The surface that the nanobody covered on this Bacillota Asp/Glu/hydantoin racemase was built mainly from helices and the loops beside them. It presented a mixture of polar side chains, exposed backbone and small nonpolar patches.

Target sequence: MIEKKYTIGLIHATMNSVQPILDAFRQHAPQAVLINFMDESLIYDLNKKGHVTKDMTRRLLAMAGKAEDSGVDGILLTCSSFTPVVSDISHLFQTPMLSADMSMLEKAVEIGGRIGVIATVPAAGPTTTALLKKLADQHKKEIQVETIVIPEAFHALQKGKRGLHDELIHQKVQELSAHCDVLLFAQFSMARALQTLDVKTKPILTSPEISVKSIIAEIERREVVLDQR

Starting nanobody: DVQLVESGGGLVQAGGSLRLSCAASGFTFGHYYMYWGRQAPGKGREWVSGILSDGSVKAYASSVKGRFTISRDNAKNTLYLQMNNLKPEDTALYYCARQIVYYGGDDDFVYWGQGTQVTVSS

Backbone model:
Amino acid sequence: MIEKKYTIGLIHATMNSVQPILDAFRQHAPQAVLINFMDESLIYDLNKKGHVTKDMTRRLLAMAGKAEDSGVDGILLTCSSFTPVVSDISHLFQTPMLSADMSMLEKAVEIGGRIGVIATVPAAGPTTTALLKKLADQHKKEIQVETIVIPEAFHALQKGKRGLHDELIHQKVQELSAHCDVLLFAQFSMARALQTLDVKTKPILTSPEISVKSIIAEIERREVVLDQR
Amino acid sequence: DVQLVESGGGLVQAGGSLRLSCAASGFTFGHYYMYWGRQAPGKGREWVSGILSDGSVKAYASSVKGRFTISRDNAKNTLYLQMNNLKPEDTALYYCARQIVYYGGDDDFVYWGQGTQVTVSS
């Protein structure tokens, strides 16, 4: 299937999200034209403040405005820490706007049942669990969440031990696959472990892959609606 | 200026209880995710339990679920871990940590205390 060329505005708050999302577009939507909008100070300011402030929201809004003014077909926020902002501001734009993590979480809730969350950063496990439960409540869907945090895998990746990182995650994938209906990787950096996994018996969701597919699908959905008028 | 000071550790017999405290200063405590981790001799760090900034969601490692209870008092800038029915395998240096909300492949924005030793005898 040959996909149409779309221009996607990528809104970043940290350099750490850039390469993973670029790689996901290369793999899943290679014809897309990507325009990056970056405010690196957002993640440092978040670390100082501990929560998203009105000033940070205004800065994200300004970047999204520049993306829409550039004529992009879709806007994708790549930093999960700012995912709640998207729901607050997306209605201000004519251009489809999604967050990378929310798309993955909504897909997980749609599949439902017992959801296995694998995280390598301690805060990501409980935060993802809370967001999944909130989404399930909003959709009146019953779910169960099992969360495993493996900080050793994150440390292995930081030391350049990519094989050890993947193996630690693969062990937990095997463990959770025995009784979960769907798994997800809470961090962008974990997506490489999916690429090195030999056997997959349950759906495994990652934010980079799902977000690429979701923004393309949302653009296409709106085109169909407009063509029927 | 970020300081996390743990207390409440000690030697306890199996089946006993301890309550750990973590006094926080130098930041707005109520804005951060907080967690307890532990490190047993010769082993890597293990996440034990975490609590969202407003206390609304608490999570536990499977090895401690049902025995440990995390809580926080944002007015006193203090994090707690109630440990019941302690086992020899719970022997470890316990530390509290401050972390911002999730991000993948991110910089090290985790601050730890020096820890408090818990030793559980058979």
């Amino acid at each position: 299937m040959i996909e149409k060329k779309y221009t996607i505005g990528l809104i970043h708050a940290t350099m750490n999200s850039v390469q993973p999302i670029l790689d996901a577009f290369r793999q899943h939507a290679p014809q897309a034209v990507l325009i990056n909008f970056m405010d690196e100070s957002l993640i440092y300011d978040l670390n100082k403040k501990g929560h998203v402030t009105k000033d940070m929201t205004r800065r994200l809004l300004a970047m999204a405005g520049k993306a829409e003014d550039s004529g992009v077909d879709g806007i994708l926020l790549t930093c999960s820490s700012f995912t709640p902002v998207v729901s607050d501001i997306s209605h201000l734009f004519q251009t489809p706007m999604l967050s990378a993590d929310m798309s993955m979480l909504e897909k997980a809730v749609e599949i439902g049942g017992r959801i296995g969350v694998i995280a390598t950063v301690p805060a990501a496990g409980p935060t993802t669990t809370a967001l999944l439960k909130k989404l399930a409540d909003q959709h009146k869907k019953e779910i169960q969440v099992e969360t495993i945090v493996i900080p050793e895998a994150f440390h292995a990746l930081q030391k350049g031990k990519r094989g050890l990182h993947d193996e630690l995650i693969h062990q937990k994938v095997q463990e959770l696959s025995a009784h979960c209906d769907v798994l997800l990787f809470a961090q962008f950096s974990m997506a490489r472990a999916l690429q090195t996994l030999d056997v997959k018996t349950k759906p495994i969701l990652t934010s980079p892959e799902i977000s690429v597919k979701s923004i393309i699908a949302e653009i296409e959905r709106r085109e169909v609606v407009l063509d029927q008028r | 200026d970020v300081q996390l000071v743990e207390s409440g550790g000690g030697l306890v017999q199996a089946g006993g209880s301890l309550r750990l405290s973590c006094a926080a200063s130098g930041f707005t405590f109520g804005h951060y995710y907080m967690y307890w981790g532990r490190q047993a001799p010769g082993k890597g760090r293990e996440w034990v339990s975490g609590i969202l900034s407003d206390g609304s969601v608490k999570a536990y490692a499977s090895s401690v679920k049902g025995r440990f209870t995390i809580s926080r008092d944002n007015a006193k800038n203090t994090l707690y871990l109630q440990m019941n029915n302690l086992k020899p395998e719970d022997t470890a240096l316990y530390y509290c940590a401050r972390q911002i909300v999730y991000y993948g492949g991110d910089d090290d924005f985790v601050y730890w205390g020096q820890g408090t030793q818990v030793t559980v005898s058979s």

Residues are numbered sequentially along each chain, not by an antibody scheme. All structures and effects on binding described here were computed by a prediction model, and none was measured at the bench.

In the starting complex, CDR1 lay against target residues Asn47 to His51 and a second patch around Pro122, Ala123 and Pro126. CDR2 met the target's Ala130, while CDR3 reached its Tyr44, Asn47 and Ser81. Each design was made from, and compared with, the current lead, initially the starting nanobody.

## Design 1: position 102

The first design had serine in place of Tyr102, a CDR3 residue whose backbone hydrogen-bonded to the target's Ser81. It ranked about the same and was not kept. The serine's backbone bonded to the target's Thr127 instead, and nearby Gly104 gained a backbone bond to the target's Ser80. The aromatic ring apparently contributed little that could not be replaced.

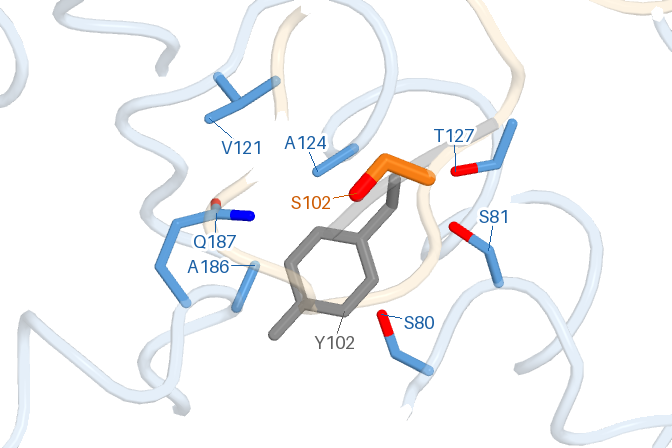
Serine in place of Tyr102, with the old side chain gray, the new one orange, and target residues including Ser81 and Thr127 blue. In every panel, a dashed line is a polar contact in that particular model; the text counts only contacts that most of the models share.

## Design 2: position 32

Glutamate went in place of Tyr32 in CDR1, which hydrogen-bonded to the target backbone at Asn47, Lys48 and Gly50 and rested against Lys49 and Gly50. This design was predicted to bind far worse, and it had no reliable bound arrangement. Glutamate lacks both the ring and the hydroxyl donor, which probably suited that stretch of backbone.

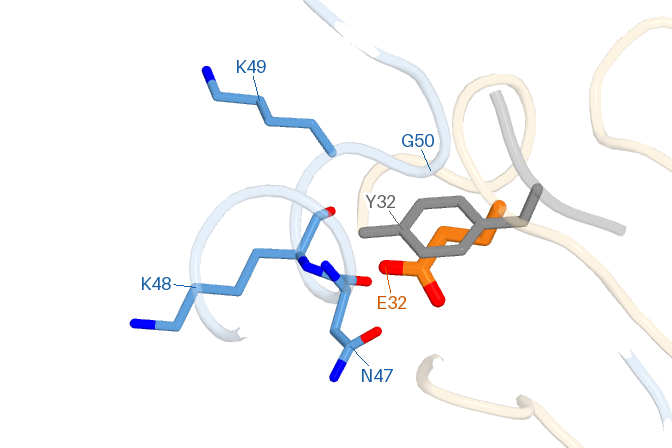
Glutamate in place of Tyr32, beside target residues Asn47 to Gly50.

## Design 3: positions 31 and 98

Serine in place of His31 was paired with tyrosine in place of Arg98. In CDR1, His31 had touched the target's Gly50 and hydrogen-bonded to its His51 and Lys49 backbone; in CDR3, Arg98 had bonded to the target's Asn47. The pair ranked far lower. The complex was too uncertain to interpret, and either loss could have been responsible.

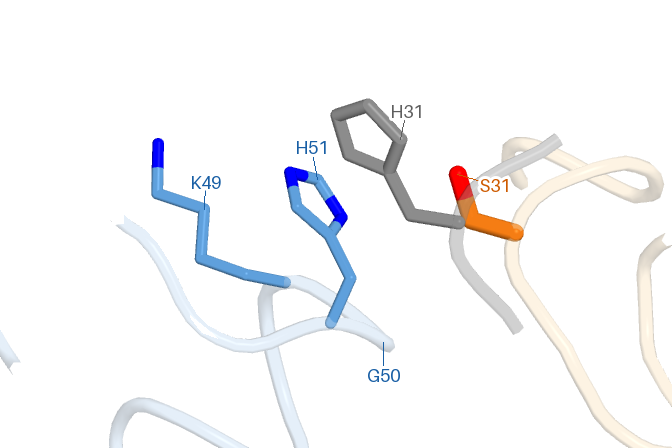
Serine in place of His31, near the target's Lys49, Gly50 and His51.

## Design 4: positions 31 and 32

This design carried asparagine in place of His31 and tryptophan in place of Tyr32, changing both CDR1 residues that held target residues Asn47 to His51. The mutations were predicted to weaken binding greatly, and no dependable pose emerged. Tryptophan is aromatic but may not reproduce the reach of tyrosine's hydroxyl, although its effect was not isolated.

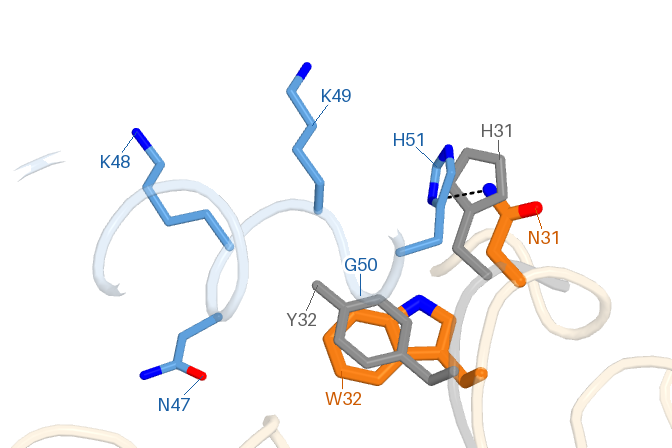
Asparagine in place of His31 and tryptophan in place of Tyr32, with target residues Asn47 to His51.

## Design 5: position 32

Arginine was tried in place of Tyr32, the ring lying against the target's Lys49 and Gly50. It was expected to reduce affinity sharply, and the nanobody could not be placed with confidence. Arginine can donate hydrogen bonds, so the site likely depended on tyrosine's shape as well.

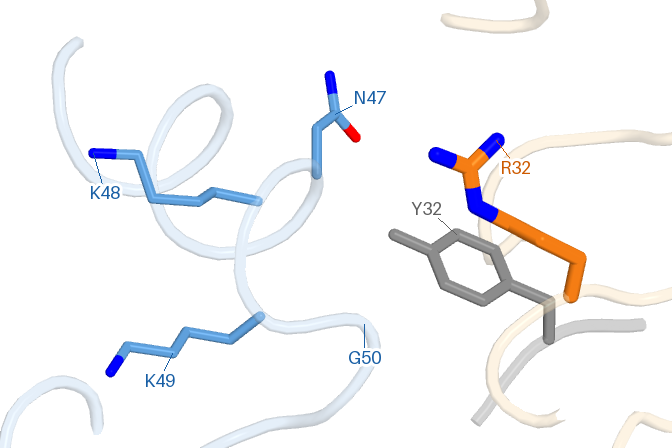
Arginine in place of Tyr32, next to the target's Asn47, Lys48, Lys49 and Gly50.

## Design 6: positions 106 and 109

CDR3 received tyrosine in place of Asp106 and leucine in place of Phe109. The aspartate had only grazed the target's Asn16 and Phe154, whereas the phenylalanine sat against its Tyr44 and Asn47. The design ranked far below the current lead, with an uncertain pose. Lost aromatic packing at 109 or added bulk at 106 might explain the drop.

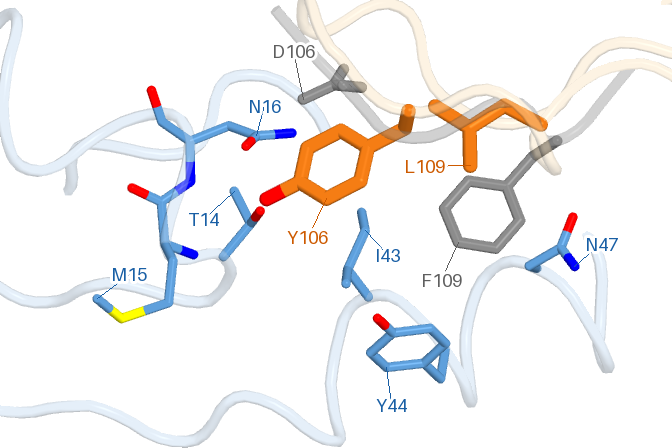
Tyrosine in place of Asp106 and leucine in place of Phe109, overlaid on the earlier pose near the target's Asn16, Tyr44 and Asn47.

## Design 7: position 52

In CDR2, tyrosine stood in place of Leu52, which had lightly touched the target's Thr127 and Ala130. The nanobody was predicted to bind worse. No trustworthy contacts were available to explain this, though the larger ring may have fitted poorly against that helix.

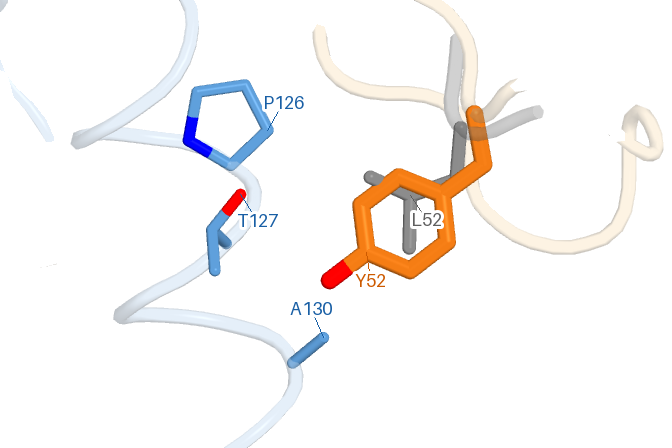
Tyrosine in place of Leu52, by the target's Pro126, Thr127 and Ala130.

## Design 8: positions 32 and 98

Serine in place of Tyr32 came with phenylalanine in place of Arg98. Both original residues had hydrogen-bonded to the target's Asn47, the tyrosine to its backbone. Predicted binding was far weaker, and the orientation was unresolved. Serine is short and phenylalanine has no side-chain donor, so both attachments were plausibly lost.

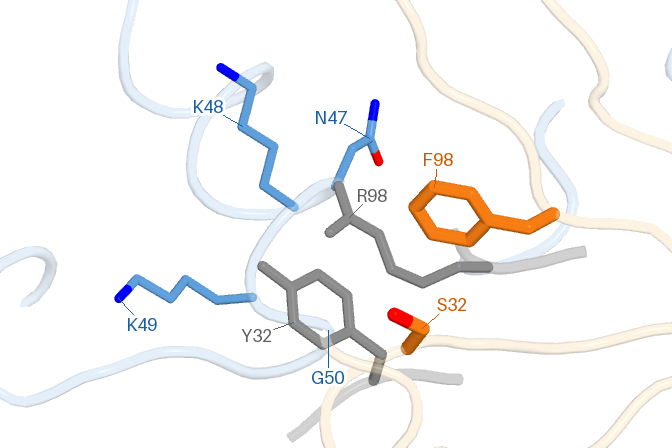
Serine in place of Tyr32 and phenylalanine in place of Arg98, with target residues Asn47 to Gly50.

## Design 9: positions 98 and 103

Here CDR3 had tyrosine in place of Arg98, a partner of the target's Asn47, and valine in place of Tyr103, which brushed its Ser80 and Ser81. The design ranked far lower and gave no convincing complex. Every design lacking Arg98 fared badly, suggesting that it mattered, but each carried a second mutation.

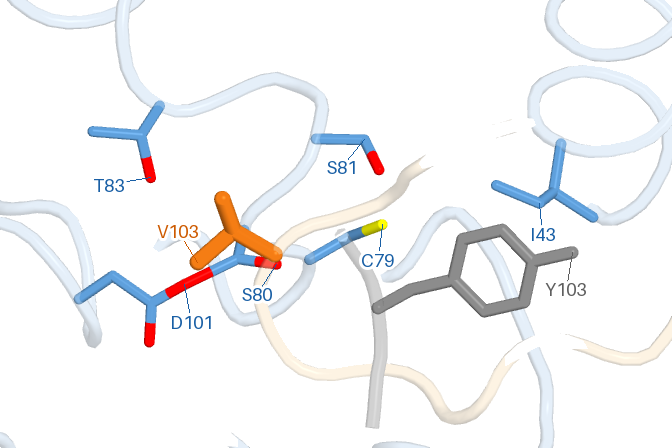
Valine in place of Tyr103, overlaid on the earlier pose near the target's Cys79, Ser80 and Ser81.

## Design 10: positions 31 and 99

Tyrosine in place of His31 accompanied glutamate in place of Gln99. The histidine had contacted target residues Lys49 to His51, and the CDR3 glutamine had hydrogen-bonded to the backbone of the target's Ala123. Together they were expected to reduce affinity greatly, leaving the pose in doubt. If glutamine's amide donated that bond, a charged glutamate could not have replaced it.

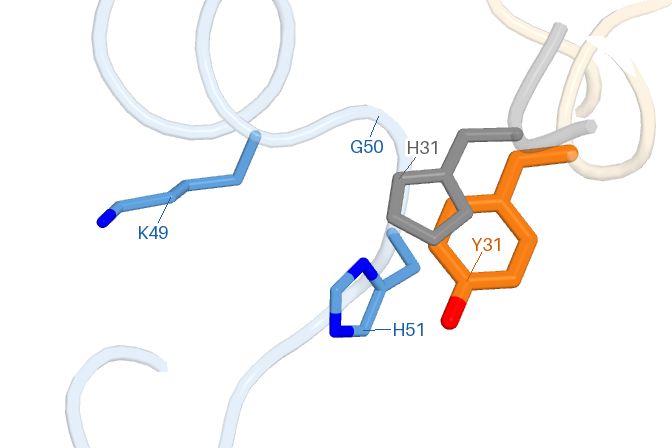
Tyrosine in place of His31, alongside target residues Lys49 to His51.

## Design 11: positions 52 and 104

This design put arginine in place of Leu52 and serine in place of Gly104. Both had made only marginal contact, the leucine with the target's Thr127 and Ala130, the glycine with its Asn16, Gln187 and Phe188. It was predicted to bind far worse. With no reliable pose, the contacts offered no explanation, and the starting nanobody remained the current lead.

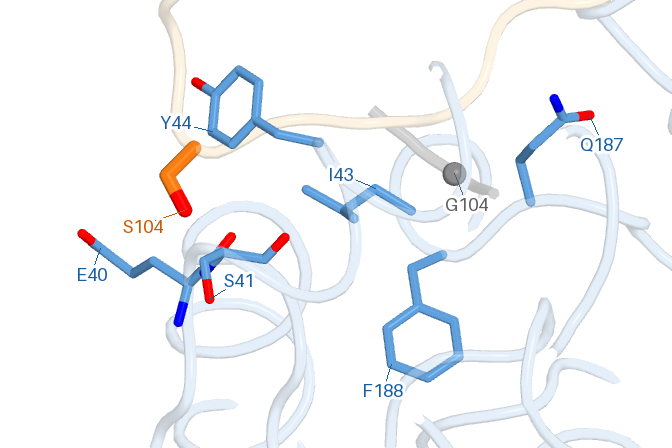
Serine in place of Gly104, overlaid on the earlier pose with the target's Ile43, Tyr44, Gln187 and Phe188.

## Design 12: position 102

Aspartate was introduced in place of Tyr102, whose backbone bonded to the target's Ser81. The design ranked far higher and became the current lead.

Asp102 itself only skimmed the target's Ile43, Ser81 and Val121, but the pose shifted. The nanobody's Ile100 now met the target's Ile43, and Tyr103 lay against the target's Ala124 and hydrogen-bonded to its Thr128. The gain probably came from this reseating of CDR3. Since serine had made little difference, removing the ring seemed insufficient, and aspartate's charge or shape likely contributed.

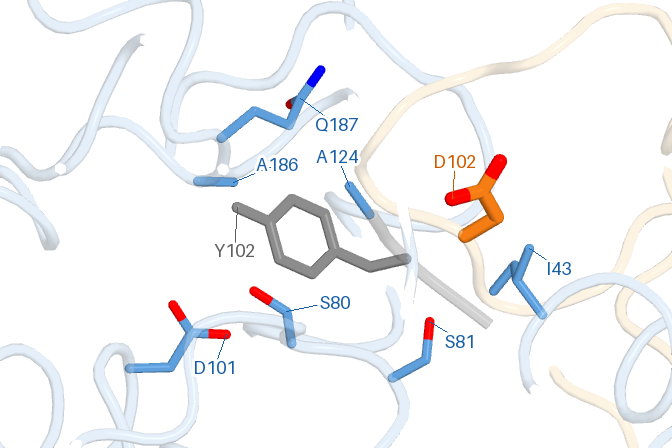
Aspartate in place of Tyr102, among target residues including Ile43, Ser80 and Ser81.

## Design 13: positions 103 and 105

With Asp102 retained, asparagine went in place of Tyr103 and tyrosine in place of Gly105. Tyr103 had nestled among the target's Ser80, Ala124, Thr127, Ala186 and Gln187 and bonded to its Thr128, while Gly105 scarcely reached the target's Val121, Phe154 and Gln158. The mutations were predicted to weaken binding greatly and were dropped.

Asn103 contacted the target's Ser80 and Phe188, and Tyr105 leaned on its Val121 and Phe154. These contacts apparently could not make up for the ring at 103, though losing glycine's flexibility may also have hurt.

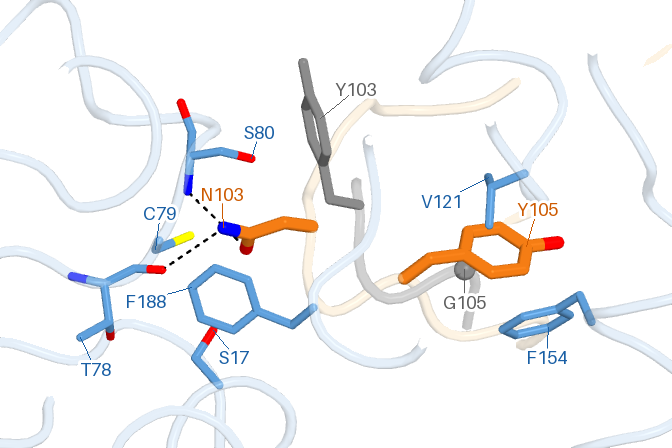
Asparagine in place of Tyr103 and tyrosine in place of Gly105, with the target's Ser80, Val121, Phe154 and Phe188.

## Design 14: positions 31 and 33

CDR1 took tyrosine in place of His31 and phenylalanine in place of Tyr33. His31 had hydrogen-bonded to the target's Lys49 backbone and His51; Tyr33 had covered the target's Pro122, Ala123 and Pro126 and bonded to the Pro122 backbone. Predicted to bind better, this design became the current lead.

Both new rings kept the packing without those hydrogen bonds, suggesting that surface fit mattered more here. In CDR3, the backbones of Tyr103 and Gly104 gained bonds to the target's Ser80, and Asp106 to its Ser189 backbone, while Tyr103 lost its contacts with the target's Thr128 and Gln187. Neither mutation could be credited alone. Tolerance of Tyr31 did point toward Glu99 as the problem in design 10, albeit in a different background.

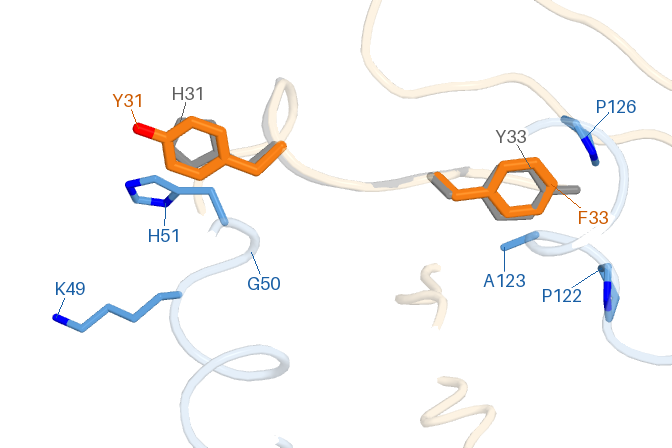
Tyrosine in place of His31 and phenylalanine in place of Tyr33, with the target's Gly50, His51, Pro122 and Pro126.

## Design 15: positions 100 and 104

Threonine in place of Ile100 was combined with histidine in place of Gly104. The isoleucine had rested against the target's Ile43, Leu46 and Asn47, and the glycine's backbone had bonded to its Ser80. The pair was expected to enhance affinity and was kept.

Thr100 stayed against the target's Leu46 and Asn47 and added a hydrogen bond to the latter. His104 bonded to the target backbone at Thr78 and Ser80 and also contacted its Ala100, Asp101 and Phe188. Histidine may have filled space that glycine left empty, while threonine supplied a polar partner, but their contributions were not separated.

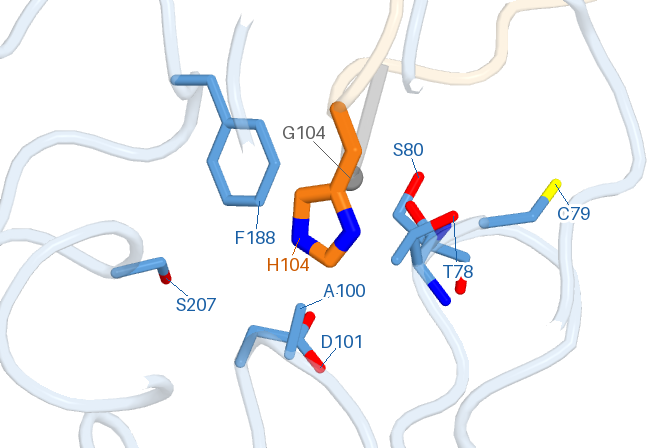
Histidine in place of Gly104, amid the target's Thr78, Ser80, Ala100, Asp101 and Phe188.

## What the predictions favored

Design 15 was the best overall and ranked far higher than the start, carrying Tyr31, Phe33, Thr100, Asp102 and His104.

Final nanobody: DVQLVESGGGLVQAGGSLRLSCAASGFTFGYYFMYWGRQAPGKGREWVSGILSDGSVKAYASSVKGRFTISRDNAKNTLYLQMNNLKPEDTALYYCARQTVDYHGDDDFVYWGQGTQVTVSS

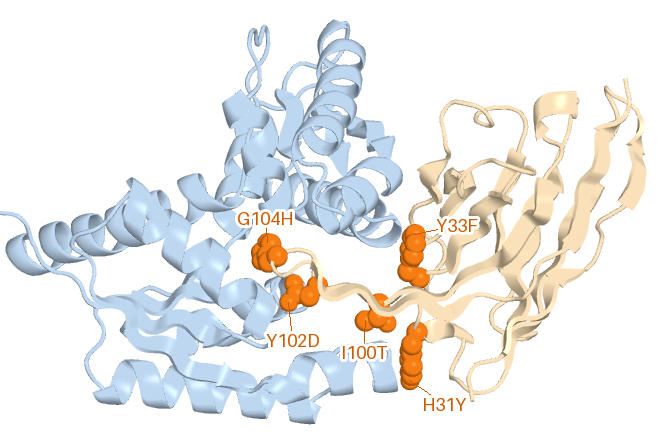
The final complex, with the target pale blue, the nanobody pale orange and side chains that differ from the start as orange spheres.

Along the target's Asn47 to His51 segment, the predictions favored tyrosine at binder position 32 to bond with the backbone, and a ring at 31. The nanobody's Arg98, Thr100 and Tyr111 gave the target's Asn47 hydrogen-bond partners, with Phe109 packed alongside. The target patch around Pro122 suited aromatic residues at binder positions 33, 35 and 47, and a neutral amide at 99.

Near the target's Ser80, the clearest preference was for aspartate at binder position 102, which in the final model hydrogen-bonded to that serine. It was best accompanied by tyrosine at 103 and histidine at 104.

The predictions disfavored either charge at binder position 32 and tyrosine at 52. Aromatic residues at 98, glutamate at 99, smaller residues at 103 or 109, and tyrosine at 105 or 106 also warranted caution, although that evidence came only from paired mutations.